Q: The target is a Cyanovirin-N domain-containing protein.

Target sequence: MRFASFALALAGSAGVAVADCSSYTAYPDDGEIALYRNYNCHGKYSNVGAMNTCVSKVDFDACSAITRKGVTCDIYKSNDCDGGYIATIDSDGYRYFCGWVVDTVKSVRCRSA

Starting minibinder: NPEIIPDPHFEKLTLSQLIRAYEKVQERLAKVPPSDEQEIADLRQLLAELEIAIAIKEREEAERNQ

Every effect on binding discussed here is a computer prediction, as is every structure, and none is a measurement. What does the first trial, A21V+D42S, do?

A: Binder Ala21, in helix 2, rests against target Trp100, while binder Asp42, in helix 3, lies on target Tyr39 and hydrogen-bonds to His42. The pair is expected to hurt, so the starting design remains the reference. No reliable pose emerges, but valine may crowd the tryptophan, or serine may be too short for the hydrogen bond.

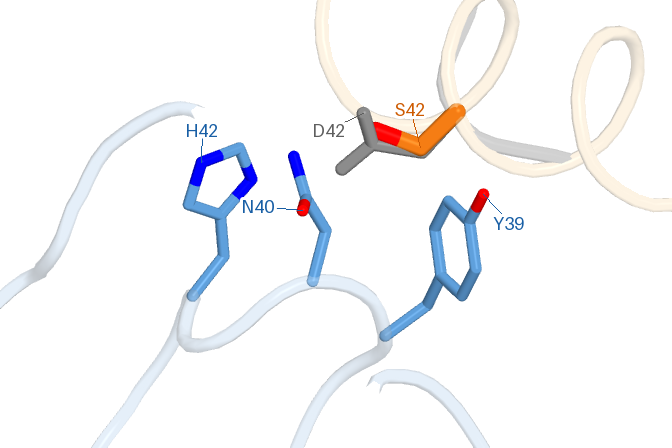
D42S, overlaid on the earlier pose, near target Tyr39, Asn40 and His42, with the old side chain gray, the new one orange and the target blue. Throughout, dashed lines are the polar contacts of just the one model drawn; only those that persist from model to model count as bonds in the text.

Q: What about K24Q+R28Q, both in helix 2?

A: Lys24 touches target Gly99, and Arg28 forms a salt bridge with target Asp103. The variant is predicted to bind worse and is dropped. Its placement is uncertain, though neutral glutamine cannot keep a salt bridge, which may contribute.

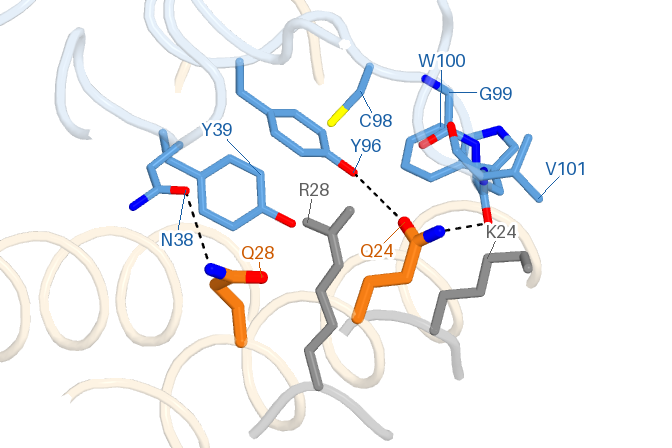
K24Q+R28Q with target Tyr39, Tyr96, Gly99 and Trp100.

Q: How does L13F+A21G+E39S fare?

A: The binder's loop residue Leu13 and Ala21 both contact target Trp100, and its Glu39 grazes target Asn38. This set is expected to enhance affinity greatly and becomes the reference. Phe13 keeps the tryptophan contact, while Gly21 and Ser39 hardly reach the target. The binder shifts: its Asp7 meets target Tyr96 and leaves the like-charged Asp20, and its Arg28 and Asp42 gain hydrogen bonds to target Tyr39 and Asn40, although some packing is lost. An aromatic partner and extra room may both suit Trp100, but no edit can be credited alone.

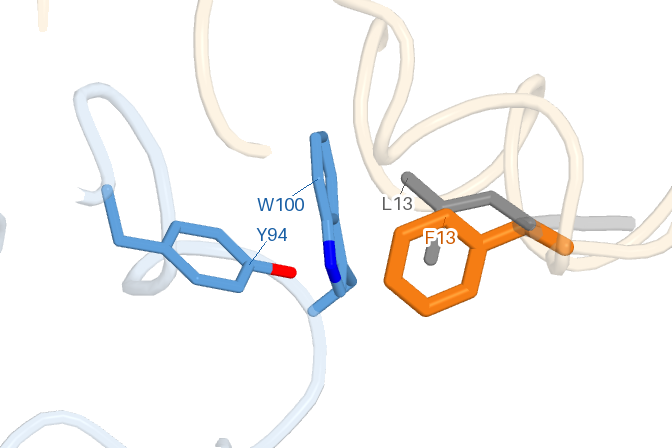
L13F beside target Tyr94 and Trp100.

Q: Next is R28H+L46M.

A: Arg28 now hydrogen-bonds to target Tyr39 and touches Cys98, and Leu46 in helix 3 sits against target Tyr39 and Tyr96. The edits are predicted to be very harmful and are discarded. There is no dependable pose, but histidine may lack arginine's reach, or methionine may fit the tyrosines less snugly.

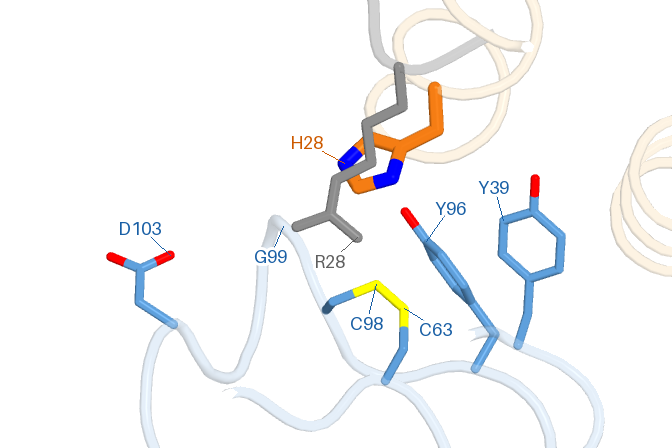
R28H with target Tyr39, Cys98 and Asp103.

Q: And H9Q+Q38E?

A: His9 in helix 1 lies against target Tyr94. Gln38 in helix 3 touches target Val16 and His42 and hydrogen-bonds to the Ala17 backbone. Changing both is expected to hurt badly, so the reference stays. The complex cannot be placed with confidence; losing a ring against Tyr94 or an amide hydrogen-bond donor could be responsible.

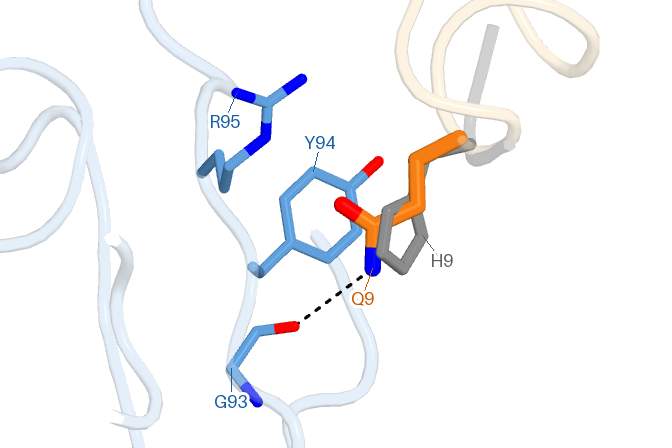
H9Q near target Gly93, Tyr94 and Arg95.

Q: What happens with F13N+L50E?

A: Phe13 and the helix 3 residue Leu50 both press on target Trp100. This variant is predicted to bind far worse and is set aside. No trustworthy pose results, plausibly because polar groups are poor replacements for hydrophobic cover on the indole ring.

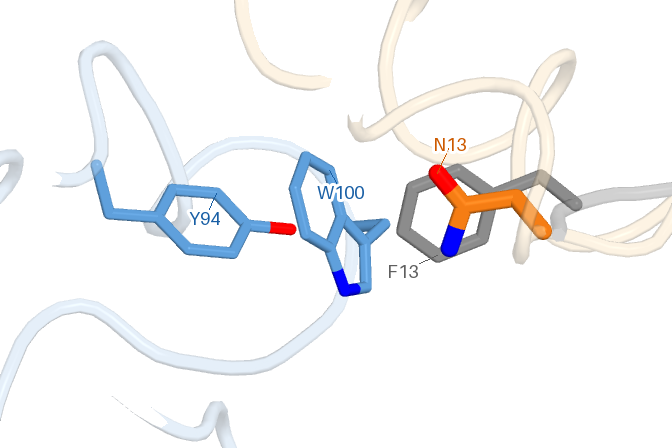
F13N beside target Tyr94 and Trp100.

Q: What does S39Q+E49L do in helix 3?

A: Ser39 only brushes target Asn38, whereas Glu49 makes a salt bridge with target Arg95 and both touches and hydrogen-bonds to Tyr96. The pair is expected to reduce affinity sharply and is not kept. In a shifted pose, Gln39 has no steady contact and Leu49 retains only the Tyr96 packing. A new hydrogen bond from binder Gln45 to target Asn40 apparently cannot replace the carboxylate's interactions.

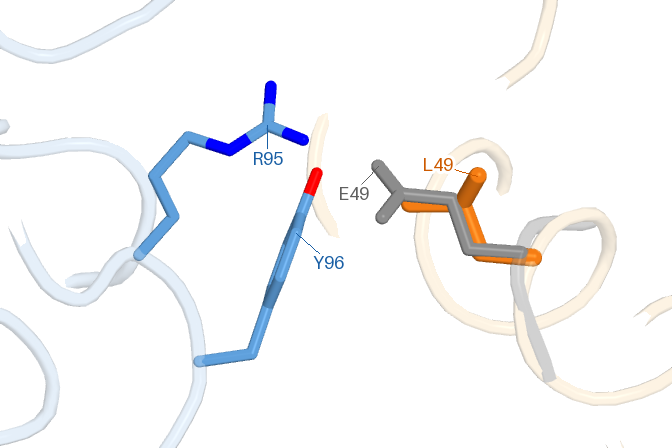
E49L with target Arg95 and Tyr96, the old binder overlaid on the new pose.

Q: How about E23Y+L43T?

A: Glu23 in helix 2 makes no lasting target contact, and Leu43 in helix 3 leans on target Tyr39. These edits are predicted to be helpful and enter the reference. Tyr23 stays off the interface, Thr43 still meets Tyr39, and binder Asp42 regains its packing there. The smaller threonine may let the helix settle closer, though an indirect effect of Tyr23 is possible.

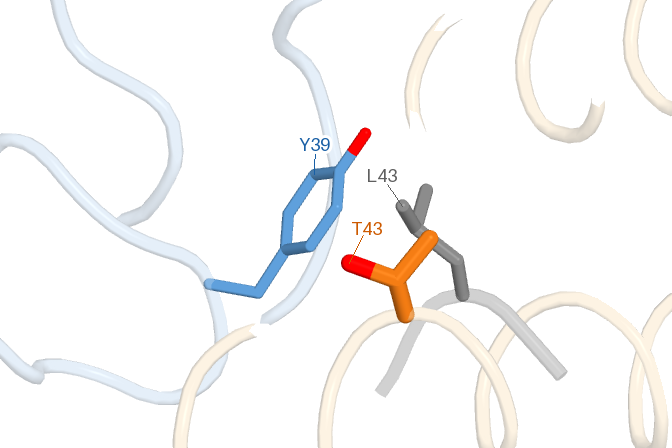
L43T against target Tyr39.

Q: What follows from D7S+F13K+R28N?

A: The binder's loop residue Asp7 contacts target Tyr96, Phe13 covers target Trp100, and Arg28 lies along target Tyr39 and Cys98. The combination is expected to hurt severely and is dropped. Without a credible pose the cause is unclear, but it shortens two contacting side chains and puts a charge beside the tryptophan.

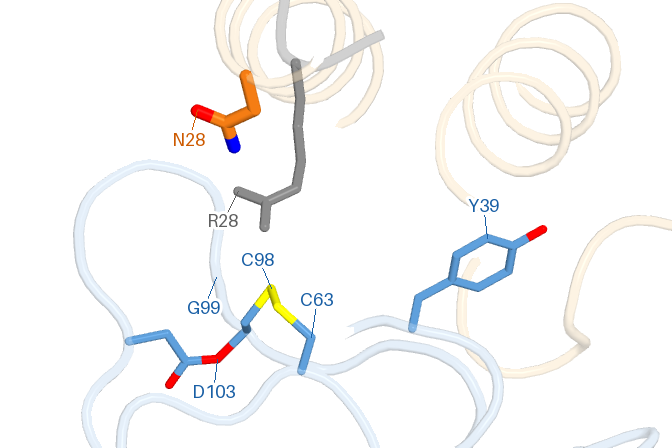
R28N with target Tyr39, Cys98 and Asp103.

Q: And F10M+Q17E?

A: Phe10 in helix 1 touches target Tyr96 and Trp100, while Gln17 in helix 2 has no stable contact. The variant is predicted to bind better and takes over as the reference. Met10 keeps only the Trp100 contact, and Glu17 remains clear of the target. The contacts do not explain the gain, although flexible methionine might fit the tryptophan more comfortably.

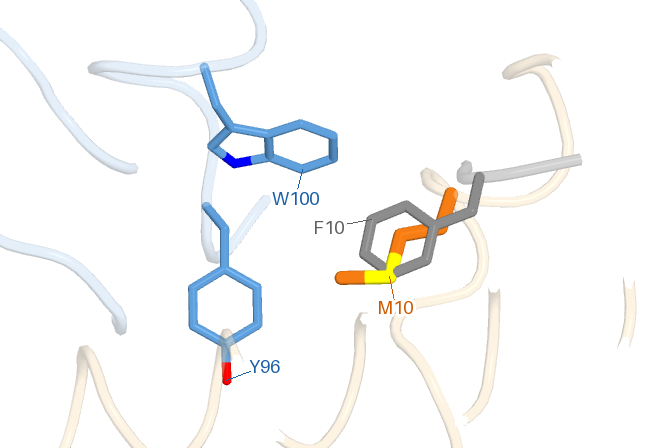
F10M beside target Tyr96 and Trp100.

Q: What is the prediction for H9L+E49I?

A: His9 rests on target Tyr94, and Glu49 engages target Arg95 and Tyr96. A large loss of affinity is expected, leaving the reference unchanged. Both new residues still touch their tyrosines, but position 49 loses its salt bridge and hydrogen bond, and the binder moves. Despite new hydrogen bonds from binder Gln45, this echoes E49L and suggests that packing alone is insufficient here.

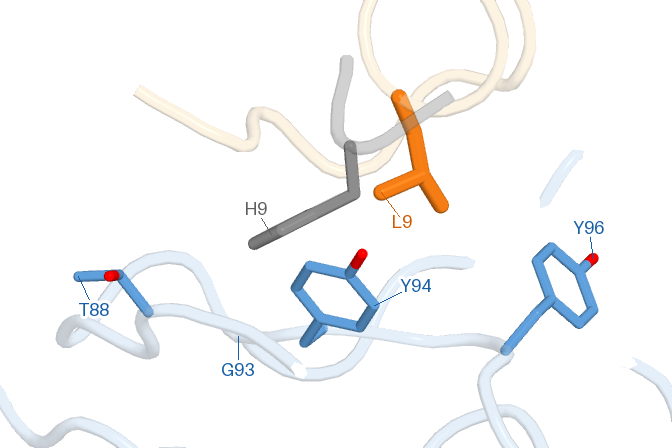
H9L among target Thr88, Gly93, Tyr94 and Tyr96.

Q: What about H9I+D42L?

A: His9 contacts target Tyr94, while Asp42 touches target Tyr39 and Asn40 and hydrogen-bonds to Asn40 and His42. The pair is predicted to be very harmful and is discarded. The pose is unresolved, but leucine cannot form those hydrogen bonds, and isoleucine offers the tyrosine no ring.

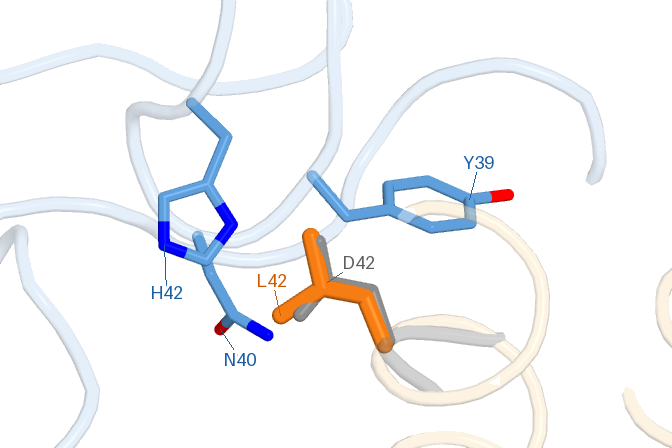
D42L, overlaid on the earlier pose, with target Tyr39, Asn40 and His42.

Q: How does K12R+K24D+D42S turn out?

A: Lys12 in helix 1 hydrogen-bonds to the backbone of target Ile86, Lys24 lies on target Trp100, and Asp42 bonds to target Asn40 and His42. This variant is predicted to bind much worse and is not adopted. No convincing pose appears. Aspartate lacks lysine's long stem for covering a ring, though either other edit could matter as much.

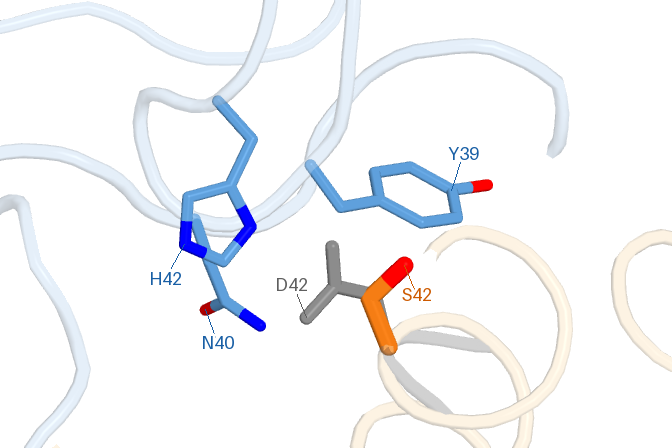
D42S, overlaid on the earlier pose, near target Tyr39, Asn40 and His42.

Q: And F13H+G21A?

A: Phe13 spans target Trp100 and Val101, and Gly21 scarcely reaches Trp100. The edits are expected to hurt considerably, so the reference holds. His13 loses Val101. Ala21 touches the tryptophan, but the pose shifts, binder Lys24 and Val25 come off it, and binder Lys12 loses its hydrogen bond. The added methyl may prop the surfaces apart, or histidine may be too polar.

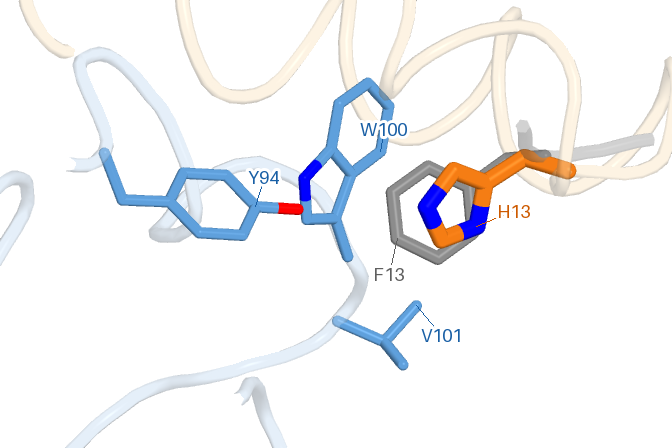
F13H with target Tyr94, Trp100 and Val101.

Q: What does K12R+K24H+L46V do?

A: Lys12 bonds to the target's Ile86 backbone, Lys24 meets target Trp100, and Leu46 now bridges target Tyr39, Tyr96 and Trp100. The set is expected to reduce affinity strongly and is dropped. As the binder shifts, Arg12 bonds to target Tyr94 instead, His24 only skims the surface, and Val46 keeps just the tyrosines. Binder Val25 also leaves Trp100, so thinner cover on that ring is a likely cause.

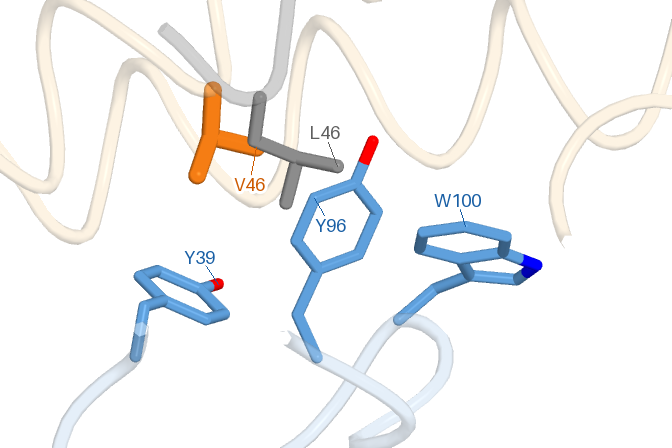
L46V among target Tyr39, Tyr96 and Trp100.

Q: Next comes F13A+L46G.

A: Phe13 contacts target Trp100 and Val101, and Leu46 contacts target Tyr39, Tyr96 and Trp100. The variant is predicted to bind far worse and is set aside. Ala13 retains only Trp100, and Gly46 hardly touches Tyr96. The shifted pose gives binder Asp7 a salt bridge with target Arg95, which seemingly cannot offset the missing hydrophobic bulk. Glycine may also weaken helix 3.

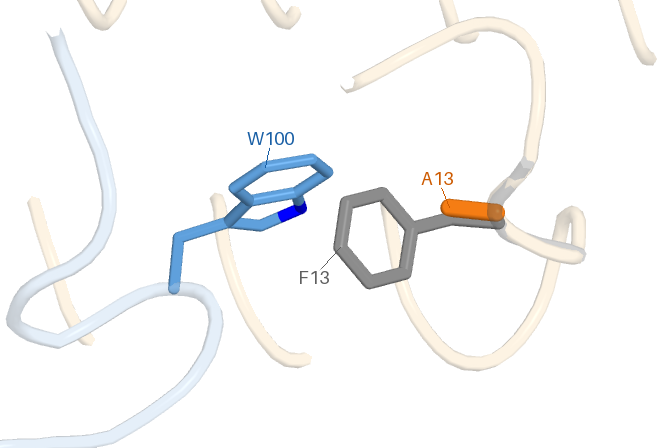
F13A beside target Trp100, the old binder overlaid on the new pose.

Q: What about I4R+F13Y+V25L?

A: The binder's loop residue Ile4 has no steady contact, while Phe13 and the helix 2 residue Val25 both meet target Trp100, with Phe13 also on Val101. These edits are predicted to be highly harmful and are not kept. No firm pose is available, but the extra hydroxyl or the larger leucine could overfill a close fit.

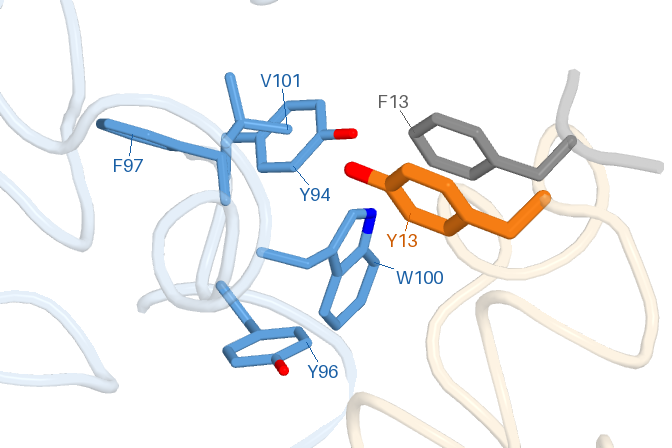
F13Y with target Tyr94, Tyr96, Phe97, Trp100 and Val101.

Q: How does D7E+M10Q fare?

A: Asp7 lies against target Tyr96, and Met10 against target Trp100. The pair is expected to hurt substantially, and the reference stands. Glu7 only grazes target Arg95 and Tyr96, and Gln10 loses steady contact. The binder shifts, pulling its His9, Lys12 and Leu46 from target Tyr94, Ile86 and Trp100, respectively. Position 10 probably needs a hydrophobic side chain, although the longer acid may share the blame.

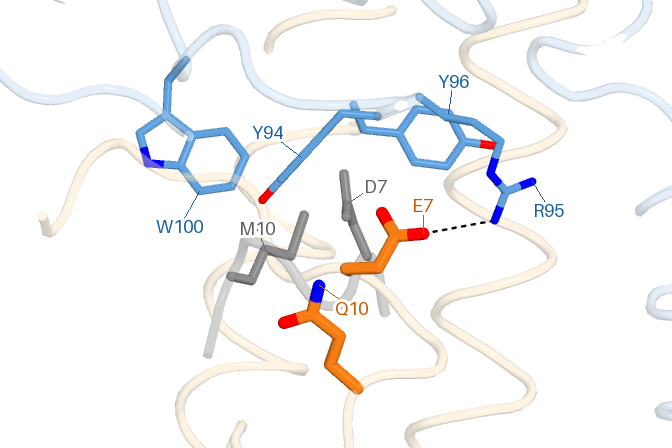
D7E+M10Q with target Tyr94, Arg95, Tyr96 and Trp100.

Q: And G21A+L46F?

A: Gly21 makes only glancing contact with target Trp100, while Leu46 meets that ring and both target Tyr39 and Tyr96. The variant is predicted to bind worse and is dropped. Phe46 keeps those partners and Ala21 touches Trp100, but the pose moves. Binder Met10 and Lys24 leave the tryptophan and binder Lys12 loses its bond, even as binder Arg28 pairs with target Asp103. Added bulk at either position may displace its neighbours.

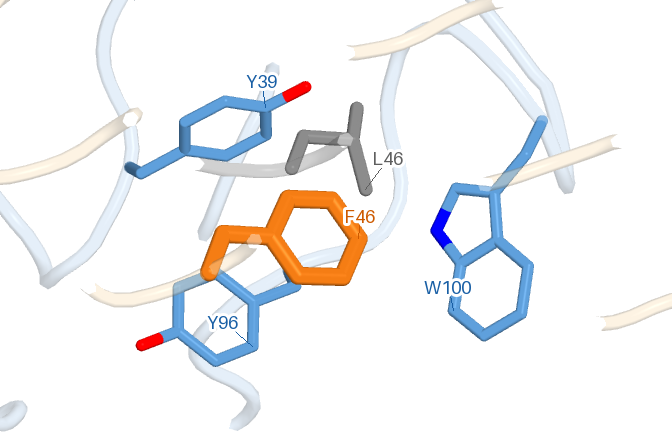
L46F among target Tyr39, Tyr96 and Trp100.

Q: Which design is best overall?

A: The one carrying L13F+A21G+E39S, E23Y+L43T and F10M+Q17E. It is predicted to bind far better than the start, with a confidently modelled interface.

Final sequence: NPEIIPDPHMEKFTLSELIRGYYKVQERLAKVPPSDEQSIADTRQLLAELEIAIAIKEREEAERNQ

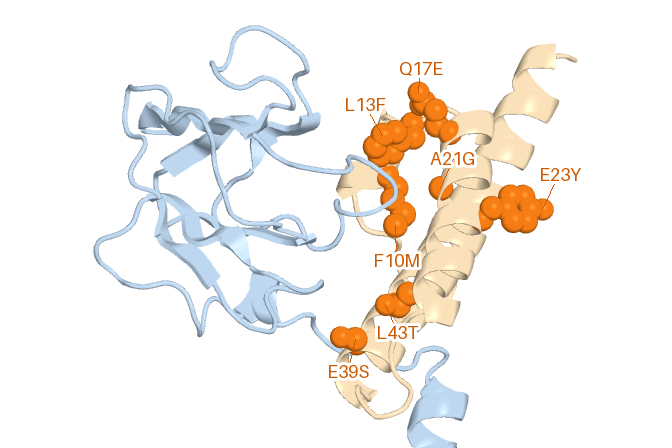
The whole final complex, with the target pale blue, the binder pale orange and side chains that differ from the start as orange spheres.

Q: What does this target want from a binder?

A: The predictions favor close hydrophobic cover of target Trp100, supplied by binder Met10, Phe13, Leu18, Val25, Leu46, Leu50 and the stem of Lys24, with Gly21 apparently leaving room. Leu46 also reaches target Tyr39 and Tyr96.

Around this core, they favor acids at binder positions 42, for target Asn40 and His42, and 49, for target Arg95 and Tyr96. Binder Arg28 and Thr43 suit target Tyr39, His9 suits target Tyr94, and Lys12 reaches the target's Ile86 backbone.

They disfavor replacing Phe13, adding bulk at 21, resizing Leu46, putting polar groups in place of the hydrophobic residues around Trp100, and trading either acid for a hydrophobic residue. Since every trial combines edits, these preferences for single positions remain inferences.